Interviewer: The target is a transcription elongation factor GreA/GreB C-terminal domain-containing protein from Pseudomonadota: MSRAFVKEPDGDVPADEMDLPQSDHPNYVTPAGLAQLQARLDDLEAQKAALAAQGDALETHQALAHLNRDIRYVEGRLERAIPVDLAAQPRERVAFGAIVTVEDSAGKQSDFAIVGEDEADVDAGKVSYVSPLARALMEAEVGDSITWKRPAGDLALEVVAIRYPEES

The starting nanobody is: QVQLQESGGGLVQAGGSLRLSCAASGFLIFFVDMGWYRQAPGKEREFVAWITDDDSINYADSVKGRFTISRDNAKNTVYLQMNSLKPEDTAVYYCARLRKKNGKKKTYWGQGTQVTVSS

Here is the predicted structure of the unmutated complex.
């Protein structure tokens, strides 16, 4: 029996056919995050169309199953998306979509953008709104001290500035 | 601007049930503690139920087992399910956003919704 016919798991690998789990948290998104989700869906649809044009081989069938599962996931995220109008957000306290400048005890400043779960990007300083850091920052005002609880130990930070994209 | 709008009050017979809703705007309830308070005529406003941002729940002794607080973060709404109502539960019920930490934060109150329990 060829490996192409019989995958090591049962037929269409159960994980490949099952829907990916969705977060139980509300799907708050920034305007950029909504565009990112739509762009991801468009890309997956394009990959699906390109793969379907290659024919009906067994390996193509598996790849299409993975694409379809991913498309269903992204469609679900888009369906439950709650777009947040950043122009309407308060400026005197940290809210969803804010870019927060913080300062540690050594005087080092860092910027963190509080974003939706699908928008998180450690290298870009984008933290999910459900993260411990974002939860600690939420509702804080300039001049407030907050504690970021981490496995490596608590870090005290002072809120120095609050801004939003396109207002810096 | 923080706003809280209660609804669901009314007249009900003793032993009956009501479900109160509190729709919030100007903030996301996901990040704050929310609560219900009540005030009968001529009496001080008293605590009823509280739900924290991490879903810890407390009830006043007088309502334990009869009332259930919950929230729907996607609808930005807090609920109070009131069962086995008694005439003593008659009051104006207020939704509140509670201070998350000591300091500058304010308690914000809704306008209230009347609950009247007839014997």
């Amino acid at each position: 029996m060829s490996r192409a016919f019989v995958k090591e798991p049962d037929g269409d690998v159960p994980a490949d056919e099952m829907d990916l789990p969705q977060s139980d948290h509300p799907n708050y998104v920034t305007p950029a995050g909504l565009a990112q989700l739509q762009a991801r869906l468009d890309d997956l649809e394009a990959q699906k169309a390109a793969l379907a044009a290659q024919g009906d081989a067994l390996e193509t069938h598996q790849a299409l199953a993975h694409l379809n599962r991913d498309i269903r996931y992204v469609e679900g995220r888009l369906e439950r998306a709650i777009p947040v109008d950043l122009a309407a957000q308060p400026r005197e306290r940290v809210a969803f979509g804010a870019i927060v400048t913080v300062e540690d005890s050594a005087g080092k400043q860092s910027d963190f953008a509080i974003v939706g779960e699908d928008e998180a990007d450690v290298d870009a300083g984008k933290v999910s709104y459900v993260s411990p850091l974002a939860r600690a920052l939420m509702e804080a005002e300039v001049g407030d001290s907050i504690t970021w609880k981490r496995p490596a130990g608590d870090l005290a930070l002072e809120v120095v500035a609050i801004r939003y994209p396109e207002e810096s | 601007q923080v706003q809280l709008q209660e609804s669901g009050g009314g007249l009900v017979q003793a032993g009956g049930s009501l479900r109160l809703s509190c729709a919030a705007s100007g903030f996301l309830i996901f990040f704050v503690d929310m609560g219900w308070y009540r005030q009968a005529p001529g009496k001080e406003r008293e605590f009823v139920a509280w739900i924290t941002d991490d879903d810890s729940i407390n009830y006043a002794d007088s309502v334990k087992g009869r009332f259930t607080i919950s929230r729907d973060n996607a609808k930005n709404t807090v609920y109070l399910q009131m069962n086995s109502l008694k005439p003593e539960d008659t009051a104006v019920y207020y939704c509140a956003r509670l201070r998350k930490k000591n300091g500058k934060k304010k308690t914000y109150w809704g306008q209230g919704t009347q609950v009247t329990v007839s014997s």

Designer: All structures and binding outcomes here are computational predictions, not measurements.

Interviewer: Numbering each chain sequentially, the first candidate changes binder phenylalanine 31 to isoleucine. In CDR1, this ring rests against target Tyr129 and Met138. Would the candidate be expected to bind less well than the starting design?

Designer: Yes, it's predicted to bind far less well, and no reliable bound arrangement emerges. The shorter, branched side chain may fit poorly in this design. The starting sequence remains our baseline.

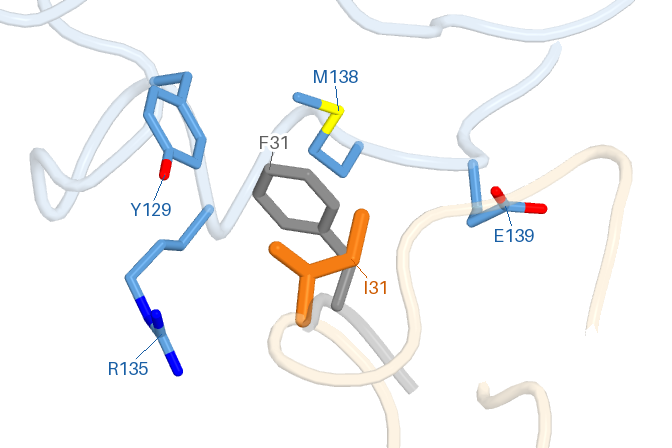
Phenylalanine 31 to isoleucine, with the old side chain gray, the new one orange, and target Tyr129, Arg135, Met138 and Glu139 blue. In every panel, a dashed line is a polar contact in that particular model; some don't hold up in repeat predictions, and the text doesn't count them.

Interviewer: Next come phenylalanine 27 to tryptophan and phenylalanine 30 to glutamate, both in CDR1. The former grazes target Arg93, while the latter lies against target Pro26 and Tyr129. Is the pair likely to harm binding?

Designer: Yes, it's predicted to be very harmful, leaving the binder without a convincing placement. A charge may be unwelcome against those target rings, though the bulkier tryptophan could also be responsible. Neither is kept.

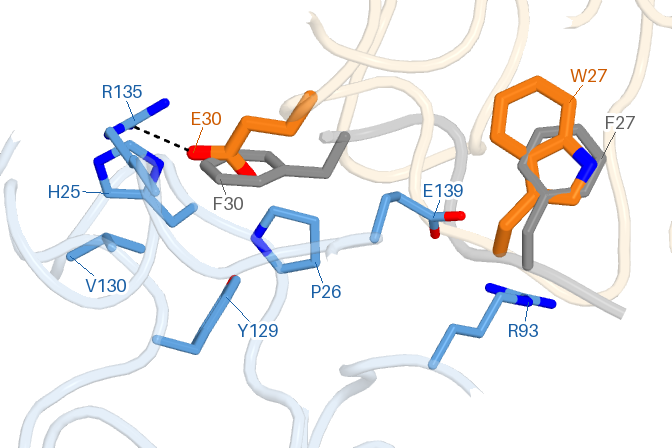
Phenylalanine 27 to tryptophan and phenylalanine 30 to glutamate, with target Pro26, Arg93 and Tyr129.

Interviewer: Suppose phenylalanine 30 to tyrosine were present, at that same spot against target Pro26 and Tyr129. Would this become a poorer binder?

Designer: No, a better one, by prediction. Tyr30 keeps both contacts, also meets target Tyr28, and hydrogen bonds to target His25. The ring probably preserves the fit while its hydroxyl adds a polar link. This candidate becomes the baseline.

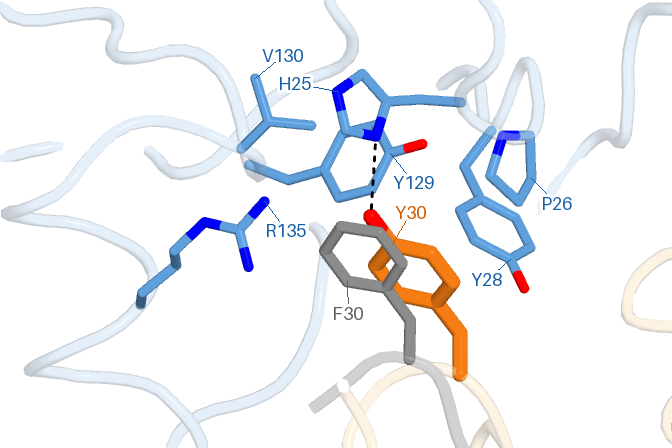
Phenylalanine 30 to tyrosine, with target His25, Pro26, Tyr28 and Tyr129.

Interviewer: In CDR3, Asn102 sits against target Asp144, hydrogen bonding to it and to the backbone of target Ser145. Say whether asparagine 102 to glycine raises predicted binding.

Designer: It doesn't; it lowers predicted binding. Glycine makes no lasting target contact. Binder Lys105 gains packing and a salt bridge with target Glu141, but that apparently fails to replace the lost hydrogen bonds. Asn102 stays.

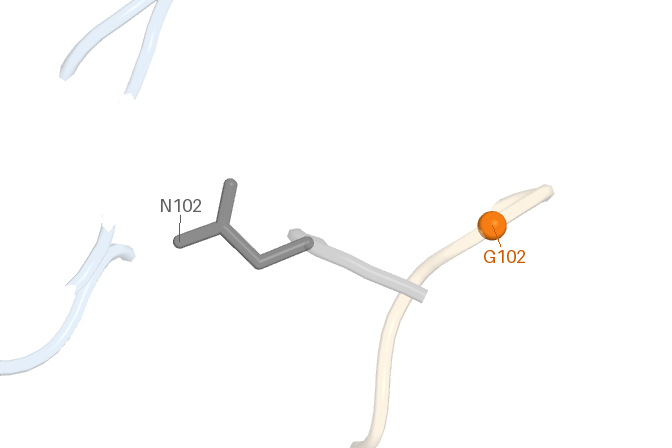
Asparagine 102 to glycine, with the earlier binder superimposed on the new pose.

Interviewer: Binder Tyr30 touches target His25, Pro26, Tyr28 and Tyr129, and its neighbor Phe31 touches target Tyr129 and Met138. Assume tyrosine 30 to valine and phenylalanine 31 to valine were introduced. Is binding predicted to drop?

Designer: Yes, it's predicted to drop sharply, with no dependable model of the complex. Two small side chains probably cannot cover the surface that two rings do, though their separate effects are unresolved. The baseline stands.

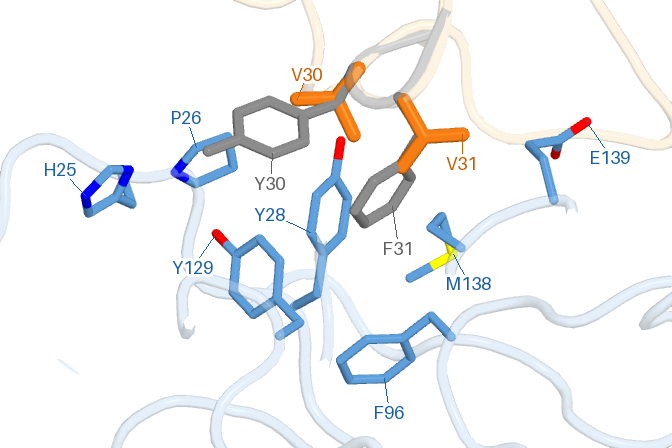
Tyrosine 30 to valine and phenylalanine 31 to valine, overlaid on the earlier pose, with target Pro26, Tyr28, Tyr129 and Met138.

Interviewer: Take phenylalanine 31 to arginine with arginine 99 to glutamine. Phe31 leans on target Tyr129 and Met138. Arg99, in CDR3, hydrogen bonds to the backbone of target Glu139 and forms a salt bridge with target Glu141. Would this candidate be expected to bind less well than the baseline?

Designer: No, comparable binding is predicted. Arg31 lies against target Arg135 despite their like charges, and Gln99 hydrogen bonds to target Glu139. Binder Leu28 also reaches target Phe96, and binder Lys101 forms a salt bridge with target Asp144. These gains may offset the losses, so a ring at 31 isn't always essential. The baseline is unchanged.

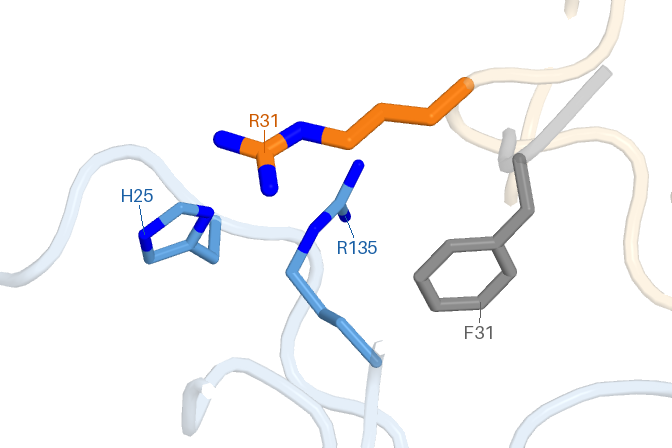
Phenylalanine 31 to arginine, with the earlier binder overlaid on the new pose, beside target His25 and Arg135.

Interviewer: Now pair phenylalanine 31 to valine with asparagine 102 to arginine. That replaces the ring on target Tyr129 and Met138, and the residue bonded to target Asp144 and Ser145. Is this likely to be harmful?

Designer: Yes, likely harmful to predicted binding. Val31 still meets both of the ring's partners, but Arg102 only brushes target Ser145 and Ile146. Binder Leu28 gains packing with target Phe96, as does binder Tyr30 with target His25. Losing the asparagine's hydrogen bonds would fit the glycine result, although valine may contribute. Both are left behind.

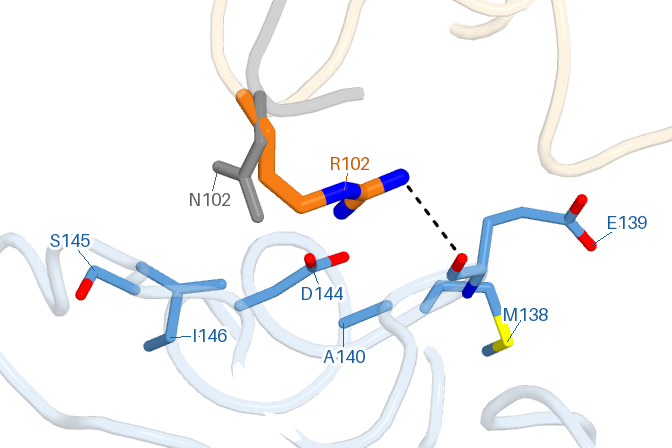
Asparagine 102 to arginine, with target Asp144, Ser145 and Ile146.

Interviewer: Suppose arginine 99 to serine were present, replacing the residue linked to target Glu139 and Glu141. Would this be a poorer binder?

Designer: No, it's predicted to be about as good as before. Ser99 has no consistent contact with the target, which suggests that arginine's interactions bring little net benefit, perhaps because water competes for them. The baseline keeps Arg99.

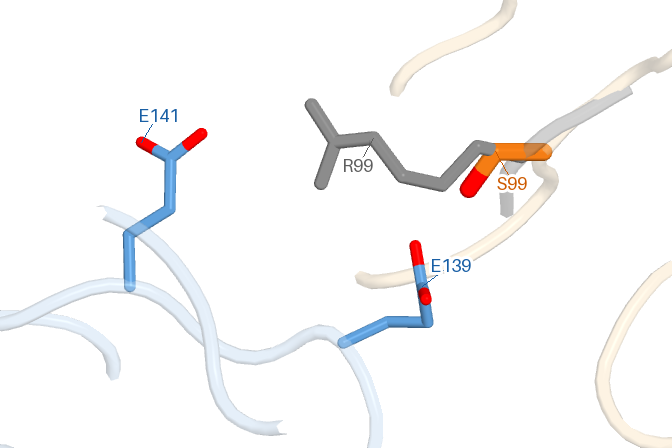
Arginine 99 to serine, with target Glu139 and Glu141.

Interviewer: Binder Tyr30 bonds to target His25 and rests among the nearby rings. Lys101, in CDR3, lies along target Glu139 and hydrogen bonds to the target backbone at Arg135, Ala136 and Met138. Say whether tyrosine 30 to arginine plus lysine 101 to valine raises predicted binding.

Designer: It doesn't; it greatly lowers predicted binding, and the binder's placement becomes uncertain. Arginine may pack less well than the ring, and valine's side chain cannot donate hydrogen bonds. Either could matter, and neither is adopted.

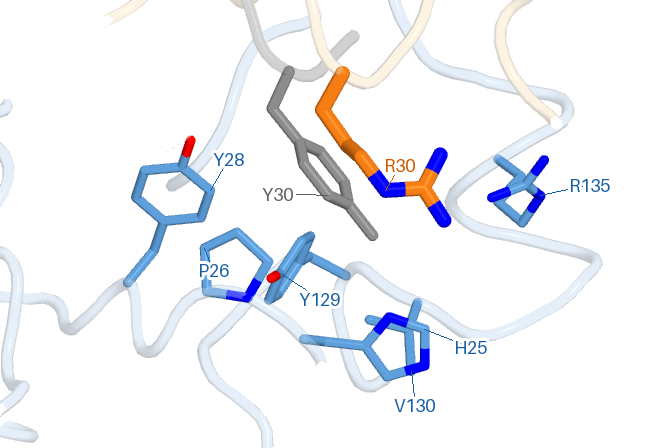
Tyrosine 30 to arginine, with target His25, Pro26, Tyr28 and Tyr129.

Interviewer: Assume tyrosine 30 to leucine were introduced alone, where the tyrosine meets target His25, Pro26, Tyr28 and Tyr129. Is binding predicted to drop?

Designer: Yes, it's predicted to drop steeply, with no trustworthy bound structure. Since leucine is hydrophobic too, this patch seems to favor a broad, flat aromatic ring specifically. Tyr30 stays.

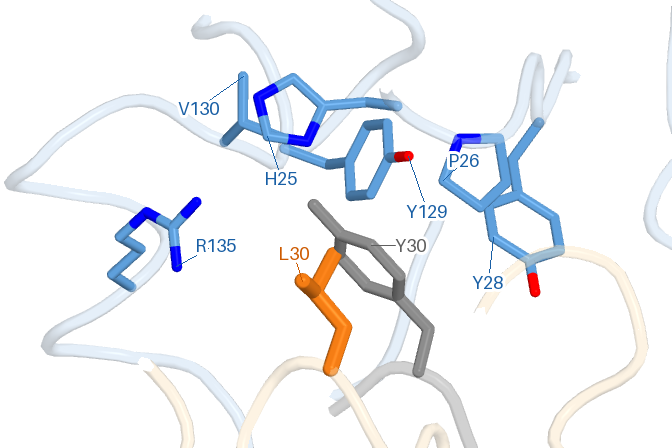
Tyrosine 30 to leucine, with target His25, Pro26, Tyr28 and Tyr129.

Interviewer: Combine tyrosine 30 to leucine, at that same patch, with lysine 104 to glutamine. This CDR3 lysine forms a salt bridge with target Glu141. Would this candidate be expected to bind less well than the baseline?

Designer: Yes, it's predicted to bind much less well, again without a well-defined complex. Leucine alone is enough for such a loss, so this says little about position 104. The baseline holds.

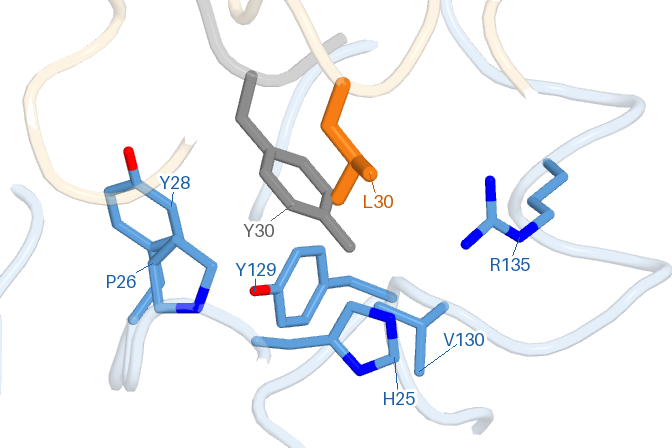
Tyrosine 30 to leucine in the paired candidate, with target His25, Pro26, Tyr28 and Tyr129.

Interviewer: Binder Arg99 still bonds to the backbone of target Glu139 and pairs with target Glu141. Is arginine 99 to tyrosine likely to harm binding?

Designer: No, it's predicted to be highly beneficial. Tyr99 keeps the backbone bond and settles against target Arg93. Binder Tyr108 gains a hydrogen bond to that arginine, while binder Gly26 loses its backbone bond to it. Binder Leu28 and Phe31 also reach target Val84 and Tyr28, respectively. A neutral ring plausibly suits the flat, positive end of Arg93 better than another arginine does. This is the new baseline.

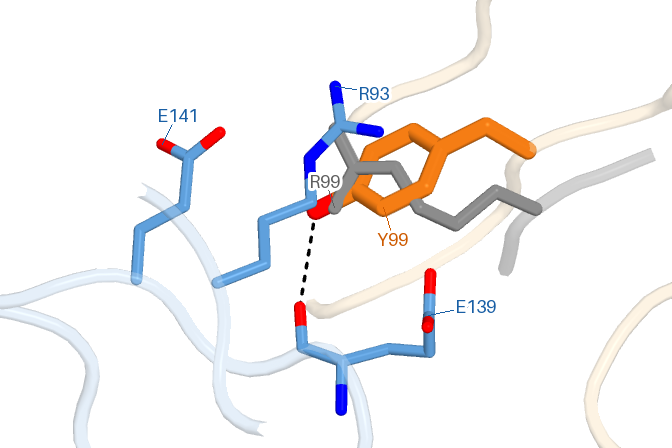
Arginine 99 to tyrosine, with target Arg93, Glu139 and Glu141.

Interviewer: Leu28, in CDR1, now contacts target Tyr28 and Val84, and binder Tyr99 engages target Arg93 and Glu139. Suppose leucine 28 to histidine and tyrosine 99 to tryptophan were present. Would this become a poorer binder?

Designer: Yes, a far poorer one is predicted. His28 keeps leucine's partners, but Trp99 only skims target Glu139. Binder Gly26 regains its bond to target Arg93 and binder Tyr30 engages target Arg135, while binder Phe31, Ala74 and Lys101 lose packing with target Tyr28, Ile82 and Glu139, respectively. Tryptophan may be too bulky to sit as tyrosine does, though the more polar histidine could share the blame. Neither carries forward.

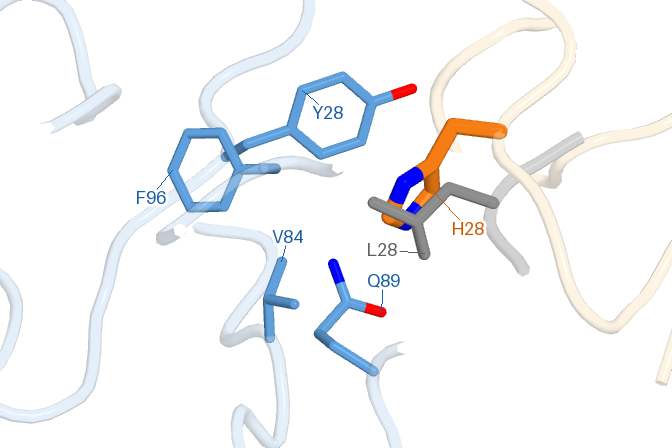
Leucine 28 to histidine, with target Tyr28, Val84, Gln89 and Phe96.

Interviewer: Consider tyrosine 30 to phenylalanine with tyrosine 99 to serine, removing the hydroxyl by target His25 and the ring against target Arg93. Say whether that raises predicted binding.

Designer: It doesn't; predicted binding falls a long way. Phe30 contacts target Pro26, Tyr28, Tyr129, Val130 and Arg135 but lacks the hydrogen bond, and Ser99 finds no stable partner. Binder Gly26 bonds to target Arg93 again, while binder Leu28, Phe31 and Lys104 let go of target Val84, Tyr28 and Glu141, respectively. The earlier single substitutions suggest that both changes cost something, probably more at 99. Both tyrosines stay.

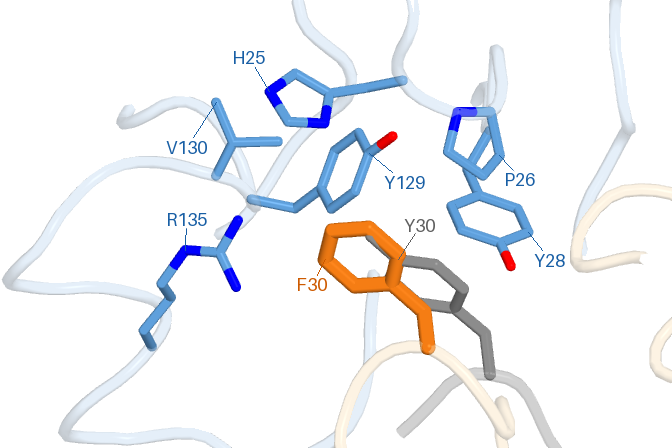
Tyrosine 30 to phenylalanine, with target His25, Pro26, Tyr28, Tyr129, Val130 and Arg135.

Interviewer: In CDR1, Val32 just grazes target Glu139, and Met34 has no persistent target contact. Assume valine 32 to alanine and methionine 34 to valine were introduced. Is binding predicted to drop?

Designer: No, it's predicted to rise. Neither new residue holds a contact with the target, and binder Leu28 and Phe31 lose touch with target Val84 and Tyr28, respectively. The contacts don't explain the gain, and neither substitution can be credited alone. Both join the baseline.

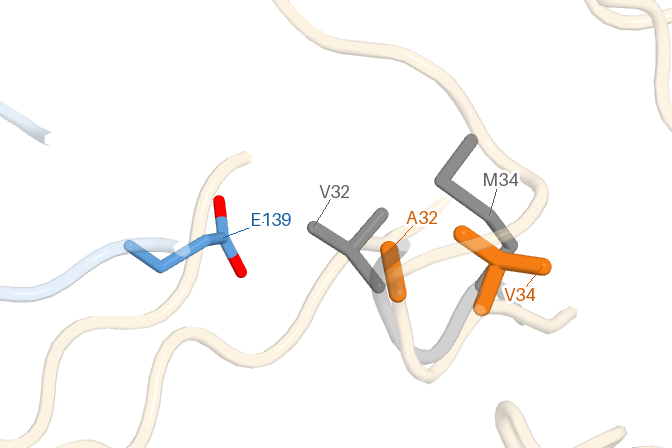
Valine 32 to alanine and methionine 34 to valine, with target Glu139.

Interviewer: Which candidate is best overall?

Designer: That last one, which carries phenylalanine 30 to tyrosine, valine 32 to alanine, methionine 34 to valine and arginine 99 to tyrosine. Its interface is modelled with confidence, and it's predicted to bind far better than the start.

Its sequence is: QVQLQESGGGLVQAGGSLRLSCAASGFLIYFADVGWYRQAPGKEREFVAWITDDDSINYADSVKGRFTISRDNAKNTVYLQMNSLKPEDTAVYYCARLYKKNGKKKTYWGQGTQVTVSS

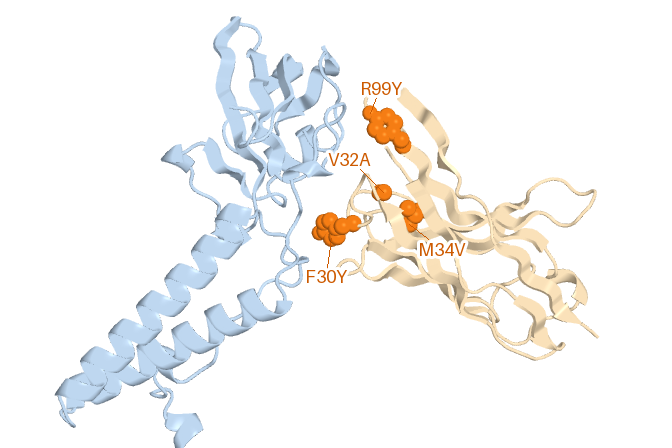
The whole final complex, with the target pale blue, the binder pale orange, and side chains that differ from the start as orange spheres.

Interviewer: What does this target want from a binder?

Designer: The predictions favor two tyrosines. One, at binder position 30, lies against target Pro26, Tyr28 and Tyr129 and bonds to target His25. The other, at 99, rests on target Arg93 and bonds to the backbone of target Glu139. Binder Leu28 and Phe31 add hydrophobic packing, though the tolerance at 31 seems to depend on the surrounding sequence.

In CDR3, they favor Asn102, which hydrogen bonds to target Asp144. Binder Lys101 bonds to the target backbone, and binder Arg97 and Lys104 pair with the target's acidic Glu139, Glu141 and Asp144, although no candidate isolates their value. The smaller Ala32 and Val34 are favored as a pair.

The predictions argue against nonaromatic residues at 30 and against giving up the hydrogen bonds at 102. They also suggest caution with isoleucine or valine at 31, and with histidine at 28 combined with tryptophan at 99.